Student: The starting design is a nanobody against an HPt domain-containing protein from an Actinomycetes bacterium.

Target sequence: MTRRRAQESAAVQAHITRRQDDLLARAMTMLADCPDDTLPAQVHRLVGTLGTYQLMEASALMRACEGDLQGSGPPPREVAVIRRTTLTSLSEIVAARGAYHEGTSPQ

Starting nanobody: DVQLQESGGGLVQAGGSLRLSCAASGSGSPFIRMGWWRQAPGKEREFVARIDIRGNKDLADSVKGRFTISIDSAENTLALQMNRLKPEDTAVYYCFAKNVDSYWGQGTQVTVSS

The predicted pose of the binder on its target:
């Protein structure tokens, strides 16, 4: 790899990492804030968006969440459990990246 | 079952400083947003400062430049540094935190004498 290609690769990786971190934080915020009636659509959209950014474990987590929400929909109490479980699992994925950033709280 | 506990309130002369802390205990999902609200006697509870999981901070206009909000991630505690305090800052200060659920602390009294 040439010196110029090595520098371009590092700059591209840094940009991708910042975008990935931002997307993960937005996904966590969505899981906490989104109204119940819009949650399935938002989760569905995140499956694709996370995959596009190569966040495959998080994308798979959203797909599992989407499956839990399918059908006539779970009752509100079960939706809250699904949100809490998914949010916790997502935060573990974030922690495992080793990309702890200022202002992001661990558990 | 999450509990928030405030500390650091008290009596201070105008122009002084106080640092409030809020500690979270119990099991629960990570918070995506934490903040401070206050309520003076006879008034509605009002927003003071907030910090989200991305590190974005928002402060009420009346406290900008005087108050600073921060999180100690190692201690999982929220702090509010209050400088150049004024009598109108006198209130009960409440810690707020949100994951899927919203949680409020019991409040800590801040009294600023002239």
């Amino acid at each position: 790899m040439t010196r110029r290609r090595a520098q371009e690769s590092a700059a591209v990786q840094a940009h991708i990492t910042r975008r990935q971190d931002d997307l993960l934080a937005r996904a966590m915020t969505m899981l906490a804030d989104c109204p119940d009636d819009t949650l399935p659509a938002q989760v569905h959209r995140l499956v694709g968006t996370l995959g596009t950014y190569q966040l495959m474990e998080a994308s798979a987590l959203m797909r599992a969440c989407e499956g839990d929400l399918q059908g006539s929909g779970p009752p509100p109490r079960e939706v809250a459990v699904i949100r809490r479980t998914t949010l916790t699992s997502l935060s573990e994925i974030v922690a495992a990246r080793g990309a702890y950033h200022e202002g992001t709280s661990p558990q | 079952d999450v509990q928030l506990q405030e500390s650091g309130g008290g009596l201070v002369q105008a122009g002084g400083s106080l640092r409030l802390s809020c500690a979270a205990s119990g099991s629960g999902s990570p918070f995506i947003r934490m903040g401070w609200w206050r309520q003076a006697p006879g008034k509605e509870r009002e927003f003071v400062a907030r910090i989200d999981i991305r590190g974005n901070k928002d402060l009420a206009d009346s406290v900008k430049g005087r108050f600073t909000i921060s999180i100690d991630s190692a201690e999982n505690t929220l702090a509010l540094q209050m400088n150049r305090l004024k009598p109108e800052d006198t209130a009960v200060y409440y810690c707020f935190a949100k994951n899927v659920d919203s949680y409020w602390g019991q409040g800590t009294q801040v009294t600023v004498s002239s």

How does it sit?

Tutor: Every structure and binding effect here is computed, not measured. Numbering runs sequentially along each chain, without an antibody scheme.

The binder lies across the target's helices. In CDR1, Ser29 hydrogen-bonds to target Arg84 and Thr88, Ile32 rests on target Met28, Thr29 and Ala32, and Arg33 pairs with target Asp33. In CDR2, Ile53 meets target Met28 and Arg54 pairs with target Asp22. In CDR3, Val100 lies against target Arg83 and Arg84, while Lys98 and Asp101 form salt bridges with target Asp33 and Arg84, respectively.

Student: What happens with aspartate 52 to serine, arginine 54 to tyrosine, lysine 98 to tyrosine and asparagine 99 to methionine?

Tutor: Predicted binding is reduced relative to the parent, the best design so far. The variant has no reliable pose. Removing the binder's salt bridges from Arg54 to target Asp22 and Lys98 to target Asp33 may be costly, but no substitution is isolated.

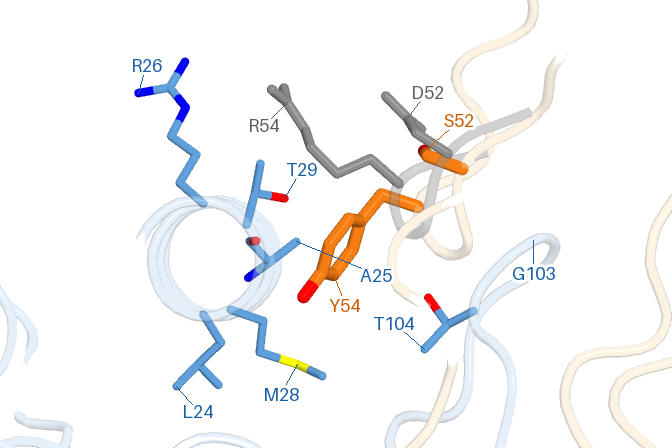
Arginine 54 to tyrosine and aspartate 52 to serine, overlaid on the parent's pose near target Ala25, Arg26 and Thr104, with old side chains gray, new ones orange and target residues blue. Throughout, dashed lines are the polar contacts of just the one model drawn; the text counts only contacts that most of the models share.

Student: And asparagine 99 to arginine alone?

Tutor: Predicted affinity falls, again without a trustworthy pose. The binder's Asn99 only grazes target Ala32 and Leu87. A long, positive side chain may be unwelcome near the target's Arg83 and Arg84.

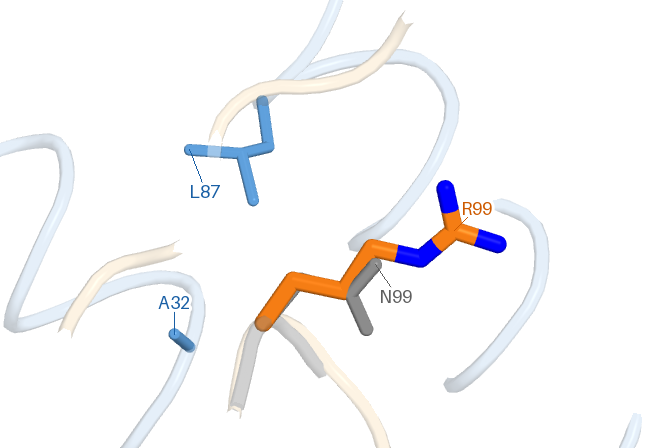
Asparagine 99 to arginine, overlaid on the parent's pose beside target Ala32 and Leu87.

Student: What about glycine 28 to threonine, in CDR1?

Tutor: Predicted binding is essentially unchanged, so the parent stays. The glycine has no lasting contact and the threonine merely brushes target Thr88, apparently too little to matter.

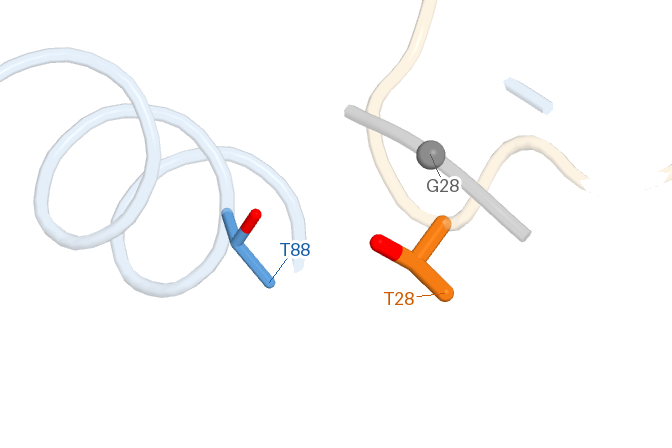
Glycine 28 to threonine near target Thr88, with the parent overlaid on the variant's pose.

Student: How does isoleucine 53 to phenylalanine fare?

Tutor: Predicted binding is improved, and this variant becomes the parent. Where isoleucine meets only target Met28, phenylalanine also reaches target Ala25 and Tyr100, and its backbone hydrogen-bonds to that of target His101. The broad ring seems to bridge a helix and the target's C-terminal loop. The pose shifts too, ending a close approach between binder Arg54 and the like-charged target Arg26.

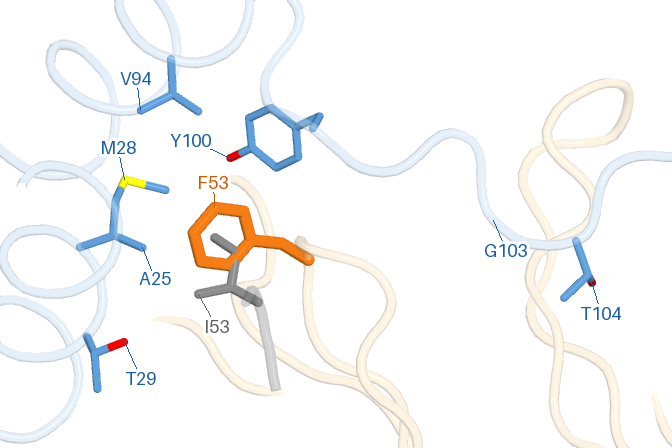
Isoleucine 53 to phenylalanine among target Ala25, Met28 and Tyr100.

Student: Suppose we combine phenylalanine 53 to tyrosine, arginine 54 to asparagine, glycine 55 to proline and lysine 57 to glycine.

Tutor: Predicted affinity falls sharply, and no dependable pose emerges. The variant adds a hydroxyl to a ring in largely nonpolar surroundings, removes the charge that pairs with target Asp22 and alters CDR2's backbone flexibility. Any of these could contribute.

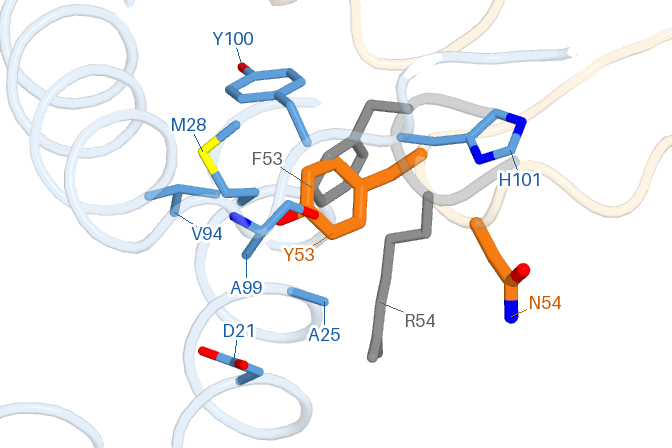
Phenylalanine 53 to tyrosine and arginine 54 to asparagine, overlaid on the parent's pose near target Asp21, Ala25, Met28 and Tyr100.

Student: What does proline 30 to isoleucine do?

Tutor: It reduces predicted binding. Isoleucine keeps the proline's contact with target Ser91 and adds target Pro106, but the neighboring binder Ser29 loses its hydrogen bond to target Thr88. That loss may outweigh the extra packing in this parent.

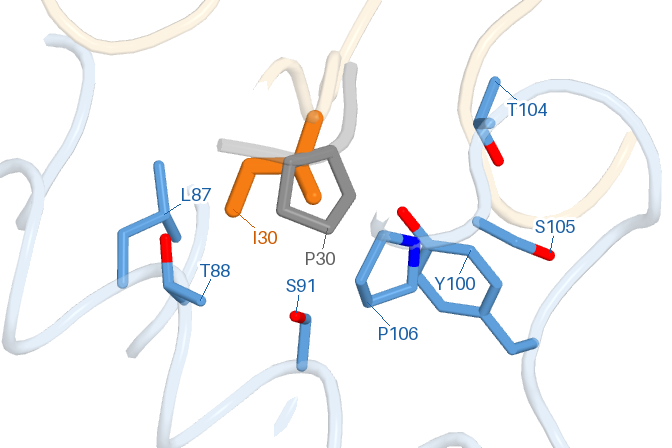
Proline 30 to isoleucine near target Thr88, Ser91 and Pro106.

Student: And valine 100 to tyrosine?

Tutor: The predicted loss of affinity is large. The binder's valine nestles against target Arg83, Arg84 and Leu87, whereas the variant finds no convincing pose. Arginine's hydrocarbon stem can cradle a small nonpolar group, and a tyrosine ring is probably too bulky here.

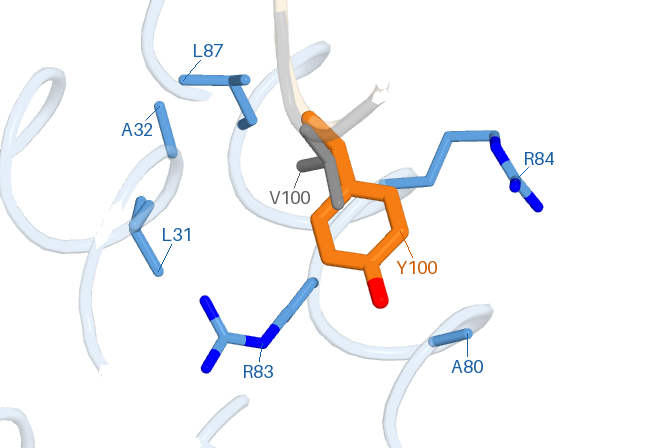
Valine 100 to tyrosine beside target Arg83, Arg84 and Leu87.

Student: What comes of serine 29 to proline, proline 30 to isoleucine, methionine 34 to isoleucine and asparagine 99 to aspartate together?

Tutor: Predicted affinity rises, and all four carry forward. The binder's Pro29 gives up the serine's hydrogen bonds and rests on target Leu87. Ile30 makes a backbone hydrogen bond to target Ser91 and extends its packing to target Val94, Tyr100 and Thr104. Binder Ile34 and Phe53 also reach that threonine. Binder Asp99 forms a salt bridge with target Arg84, which gains a hydrogen bond from binder Tyr103 as well.

No single substitution can take the credit. Since Ile30 alone lowers predicted binding, either it depends on its new neighbors or the others outweigh it.

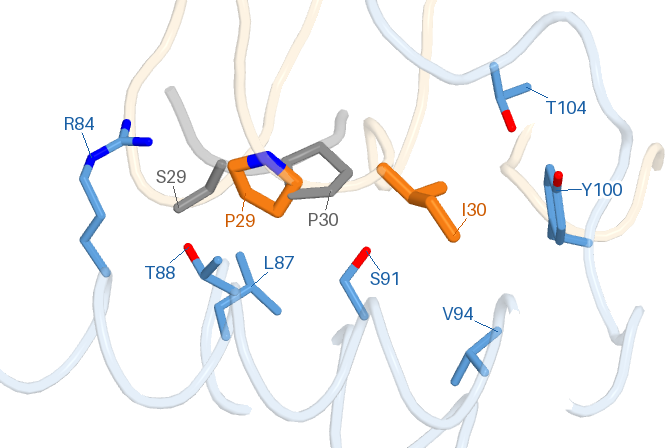
Proline 30 to isoleucine and serine 29 to proline near target Leu87, Ser91, Val94 and Tyr100.

Student: What about isoleucine 32 to valine?

Tutor: Predicted binding is improved, making this the new parent. Valine keeps target Met28 and Ala32 but lets go of target Thr29. Elsewhere, binder Ile30 leaves target Thr104, binder Val2 meets target Pro106, and the backbones of binder Ala24 and Gly26 hydrogen-bond to that of target Gln107. The smaller side chain may let CDR1 settle so that the target's tail can lie along the binder.

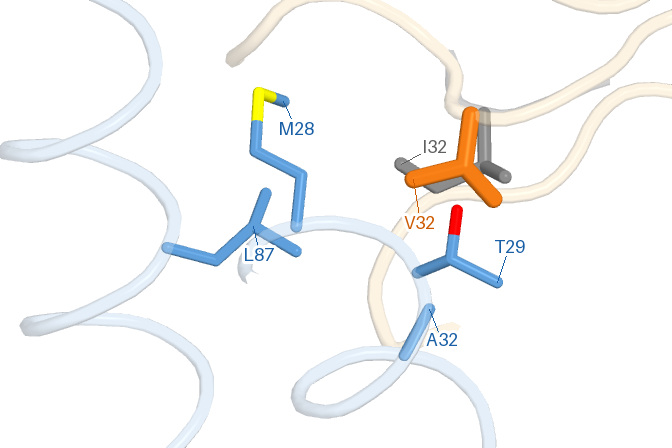
Isoleucine 32 to valine beside target Met28, Thr29 and Ala32.

Student: And tyrosine 103 to leucine, at the end of CDR3?

Tutor: Predicted affinity drops steeply. Leucine has no polar group to replace the tyrosine's hydrogen bond to target Arg84, and makes no lasting contact. The backbone bonds to target Gln107 also disappear, suggesting that the tyrosine helps position the wider interface.

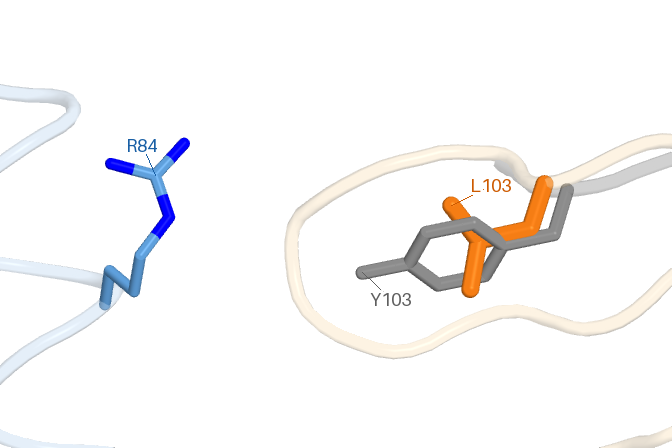
Tyrosine 103 to leucine near target Arg84.

Student: How about valine 100 to asparagine?

Tutor: Predicted binding is greatly reduced. Asparagine keeps target Arg84 but loses Arg83 and Leu87. The pose moves, and contacts with target Pro106 and Gln107 are lost. Asparagine is close to valine in size, so polarity is the likelier problem.

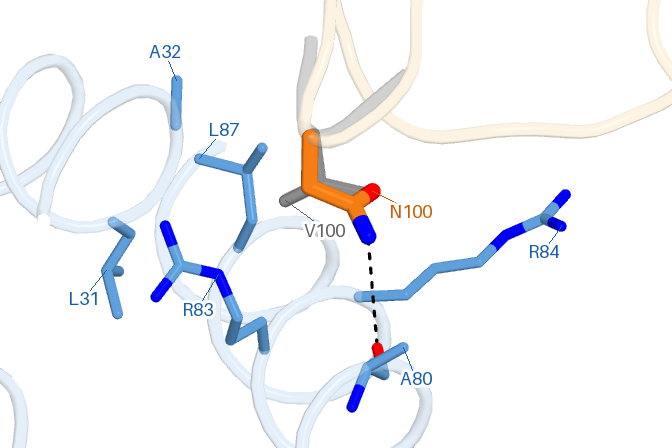
Valine 100 to asparagine near target Arg83, Arg84 and Leu87.

Student: Take serine 27 to tyrosine, isoleucine 30 to asparagine, isoleucine 34 to glutamine and valine 100 to aspartate.

Tutor: Predicted affinity falls a long way, with no credible pose. In the parent, Ile30 lies against target Met28, Val94, Ala95 and Tyr100, and Val100 occupies its niche by target Leu87. Making both polar plausibly spoils that packing, though the other substitutions may contribute.

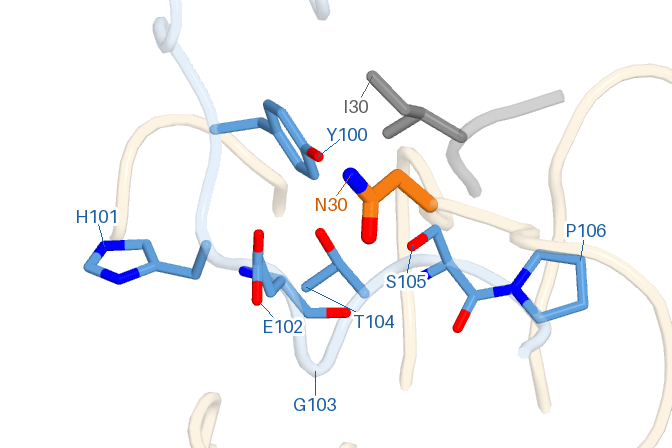
Isoleucine 30 to asparagine, overlaid on the parent's pose near target Tyr100, Thr104 and Pro106.

Student: What of proline 29 to serine, aspartate 52 to glutamate, arginine 54 to valine and aspartate 99 to asparagine?

Tutor: Predicted binding is much reduced. The binder's Ser29 loses the proline's contact with target Leu87, and Glu52 finds no partner. Val54 touches target Ala25 and Arg26 but cannot replace the arginine's salt bridge to target Asp22 or its hydrogen bond to target Asp21. Asn99 forfeits the salt bridge to target Arg84. The lost charge pairs are reasonable suspects, though neither is isolated.

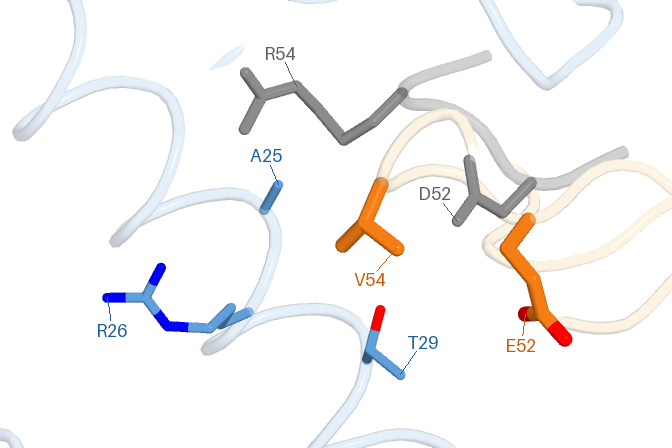
Arginine 54 to valine and aspartate 52 to glutamate near target Ala25, Arg26 and Thr29, with the parent overlaid on the variant's pose.

Student: And phenylalanine 31 to isoleucine?

Tutor: There is a large fall in predicted affinity. The binder's phenylalanine lies along target Thr104, Ser105 and Pro106, with a backbone hydrogen bond to Thr104. Isoleucine only skims target Tyr100 and Thr104, and the bonds to target Gln107 vanish. The flat ring appears to give the tail a platform that a branched side chain cannot.

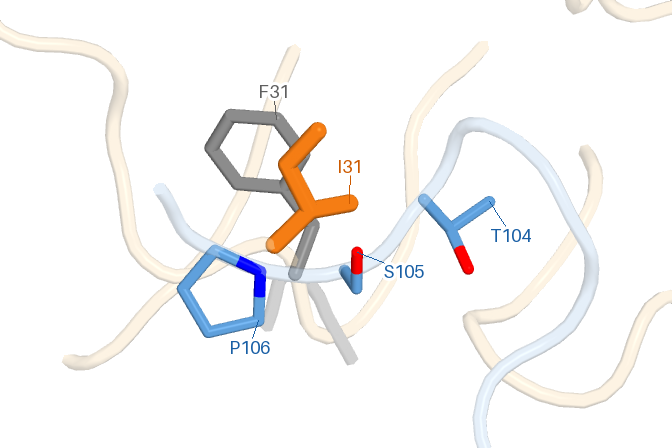
Phenylalanine 31 to isoleucine beside target Thr104, Ser105 and Pro106.

Student: What about serine 27 to valine, glycine 28 to asparagine, phenylalanine 53 to isoleucine and valine 100 to isoleucine?

Tutor: Predicted binding is strongly reduced. The binder's Val27 and Asn28 make little or no contact, and Ile100 keeps the valine's partners. Ile53 retains target Ala25 and Met28 but loses Val94, Tyr100, Thr104 and the backbone bond to His101. That fits the earlier preference for phenylalanine, without proving it the cause.

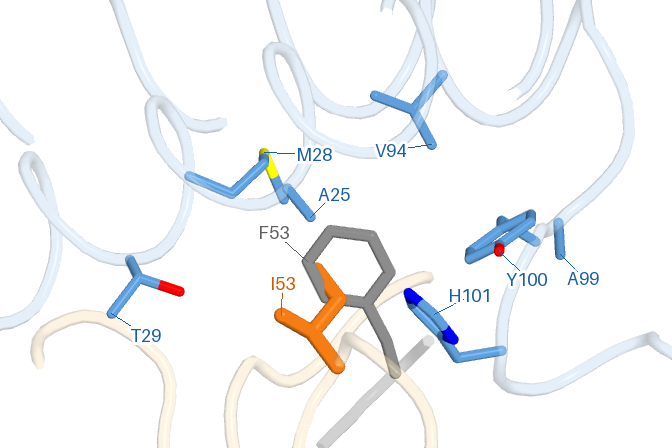
Phenylalanine 53 to isoleucine among target Ala25, Met28, Val94 and Tyr100.

Student: How does phenylalanine 31 to asparagine compare with the parent?

Tutor: Predicted affinity is far lower, and the pose becomes uncertain. A small amide offers little surface for target Thr104 through Pro106. Together with the isoleucine result, this suggests that the position needs the ring's size and shape.

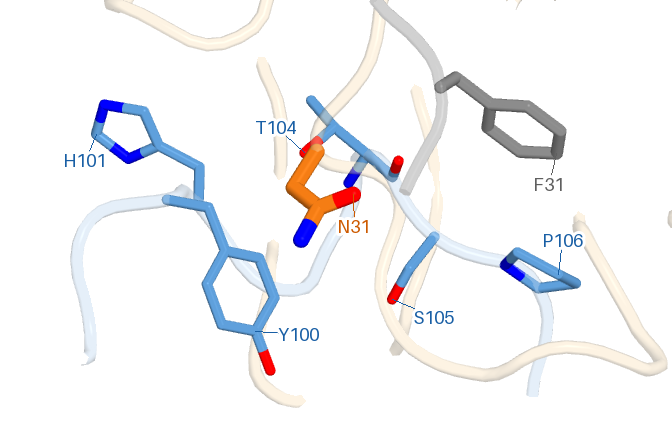
Phenylalanine 31 to asparagine, overlaid on the parent's pose near target Thr104, Ser105 and Pro106.

Student: And valine 100 to alanine?

Tutor: Predicted binding is reduced, though less severely than with tyrosine or asparagine. Alanine still touches target Arg83 and Arg84 but falls short of Leu87. It seems to suit the niche chemically while underfilling it.

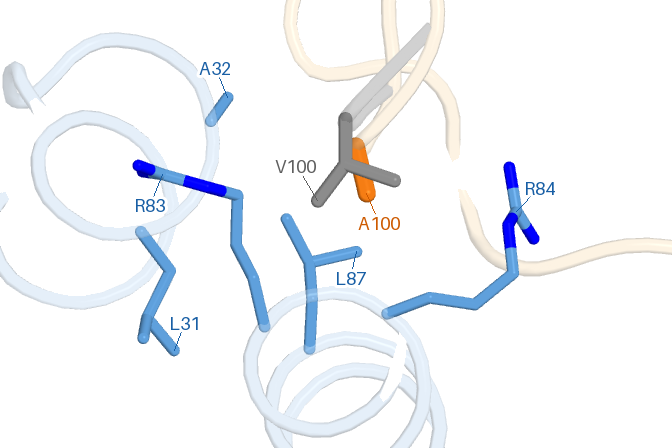
Valine 100 to alanine near target Arg83, Arg84 and Leu87.

Student: Which design comes out best overall?

Tutor: The one carrying Pro29, Ile30, Val32, Ile34, Phe53 and Asp99. Its predicted binding is much improved over the start, and its interface is modelled with confidence.

Final sequence: DVQLQESGGGLVQAGGSLRLSCAASGSGPIFVRIGWWRQAPGKEREFVARIDFRGNKDLADSVKGRFTISIDSAENTLALQMNRLKPEDTAVYYCFAKDVDSYWGQGTQVTVSS

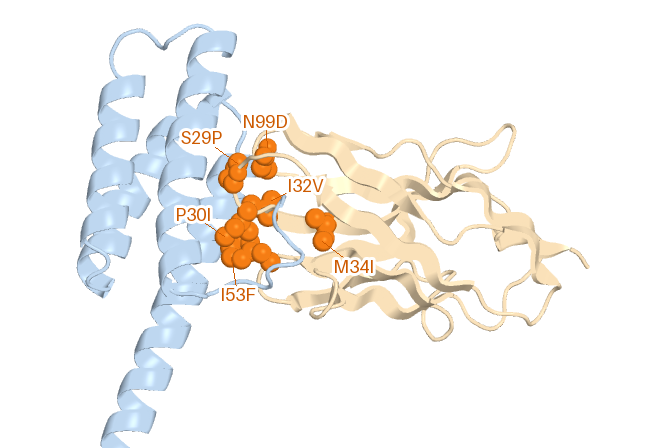
The whole final complex, with the target pale blue, the binder pale orange and side chains that differ from the start as orange spheres.

Student: So what does this target want from a binder?

Tutor: The predictions favor a binder that grips both the helices and the C-terminal loop. They favor phenylalanine at binder position 53, spanning target Met28 and Tyr100, and at 31, supporting target Thr104 through Pro106. Compact nonpolar side chains suit the helices, with binder Val32 against target Met28 and Ala32, and binder Val100 against target Arg83, Arg84 and Leu87. Binder Pro29 and Ile30 add packing, but are supported only as part of a combination.

Around that core, the favored design matches the target's charges. Binder Asp99, Asp101 and Tyr103 engage target Arg84, while binder Arg33 and Arg54 pair with target Asp33 and Asp22.

The predictions argue against giving up the binder's rings at 31 or 53, removing the hydrogen bond from 103, placing arginine at 99, or putting a bulky, polar or undersized side chain at 100.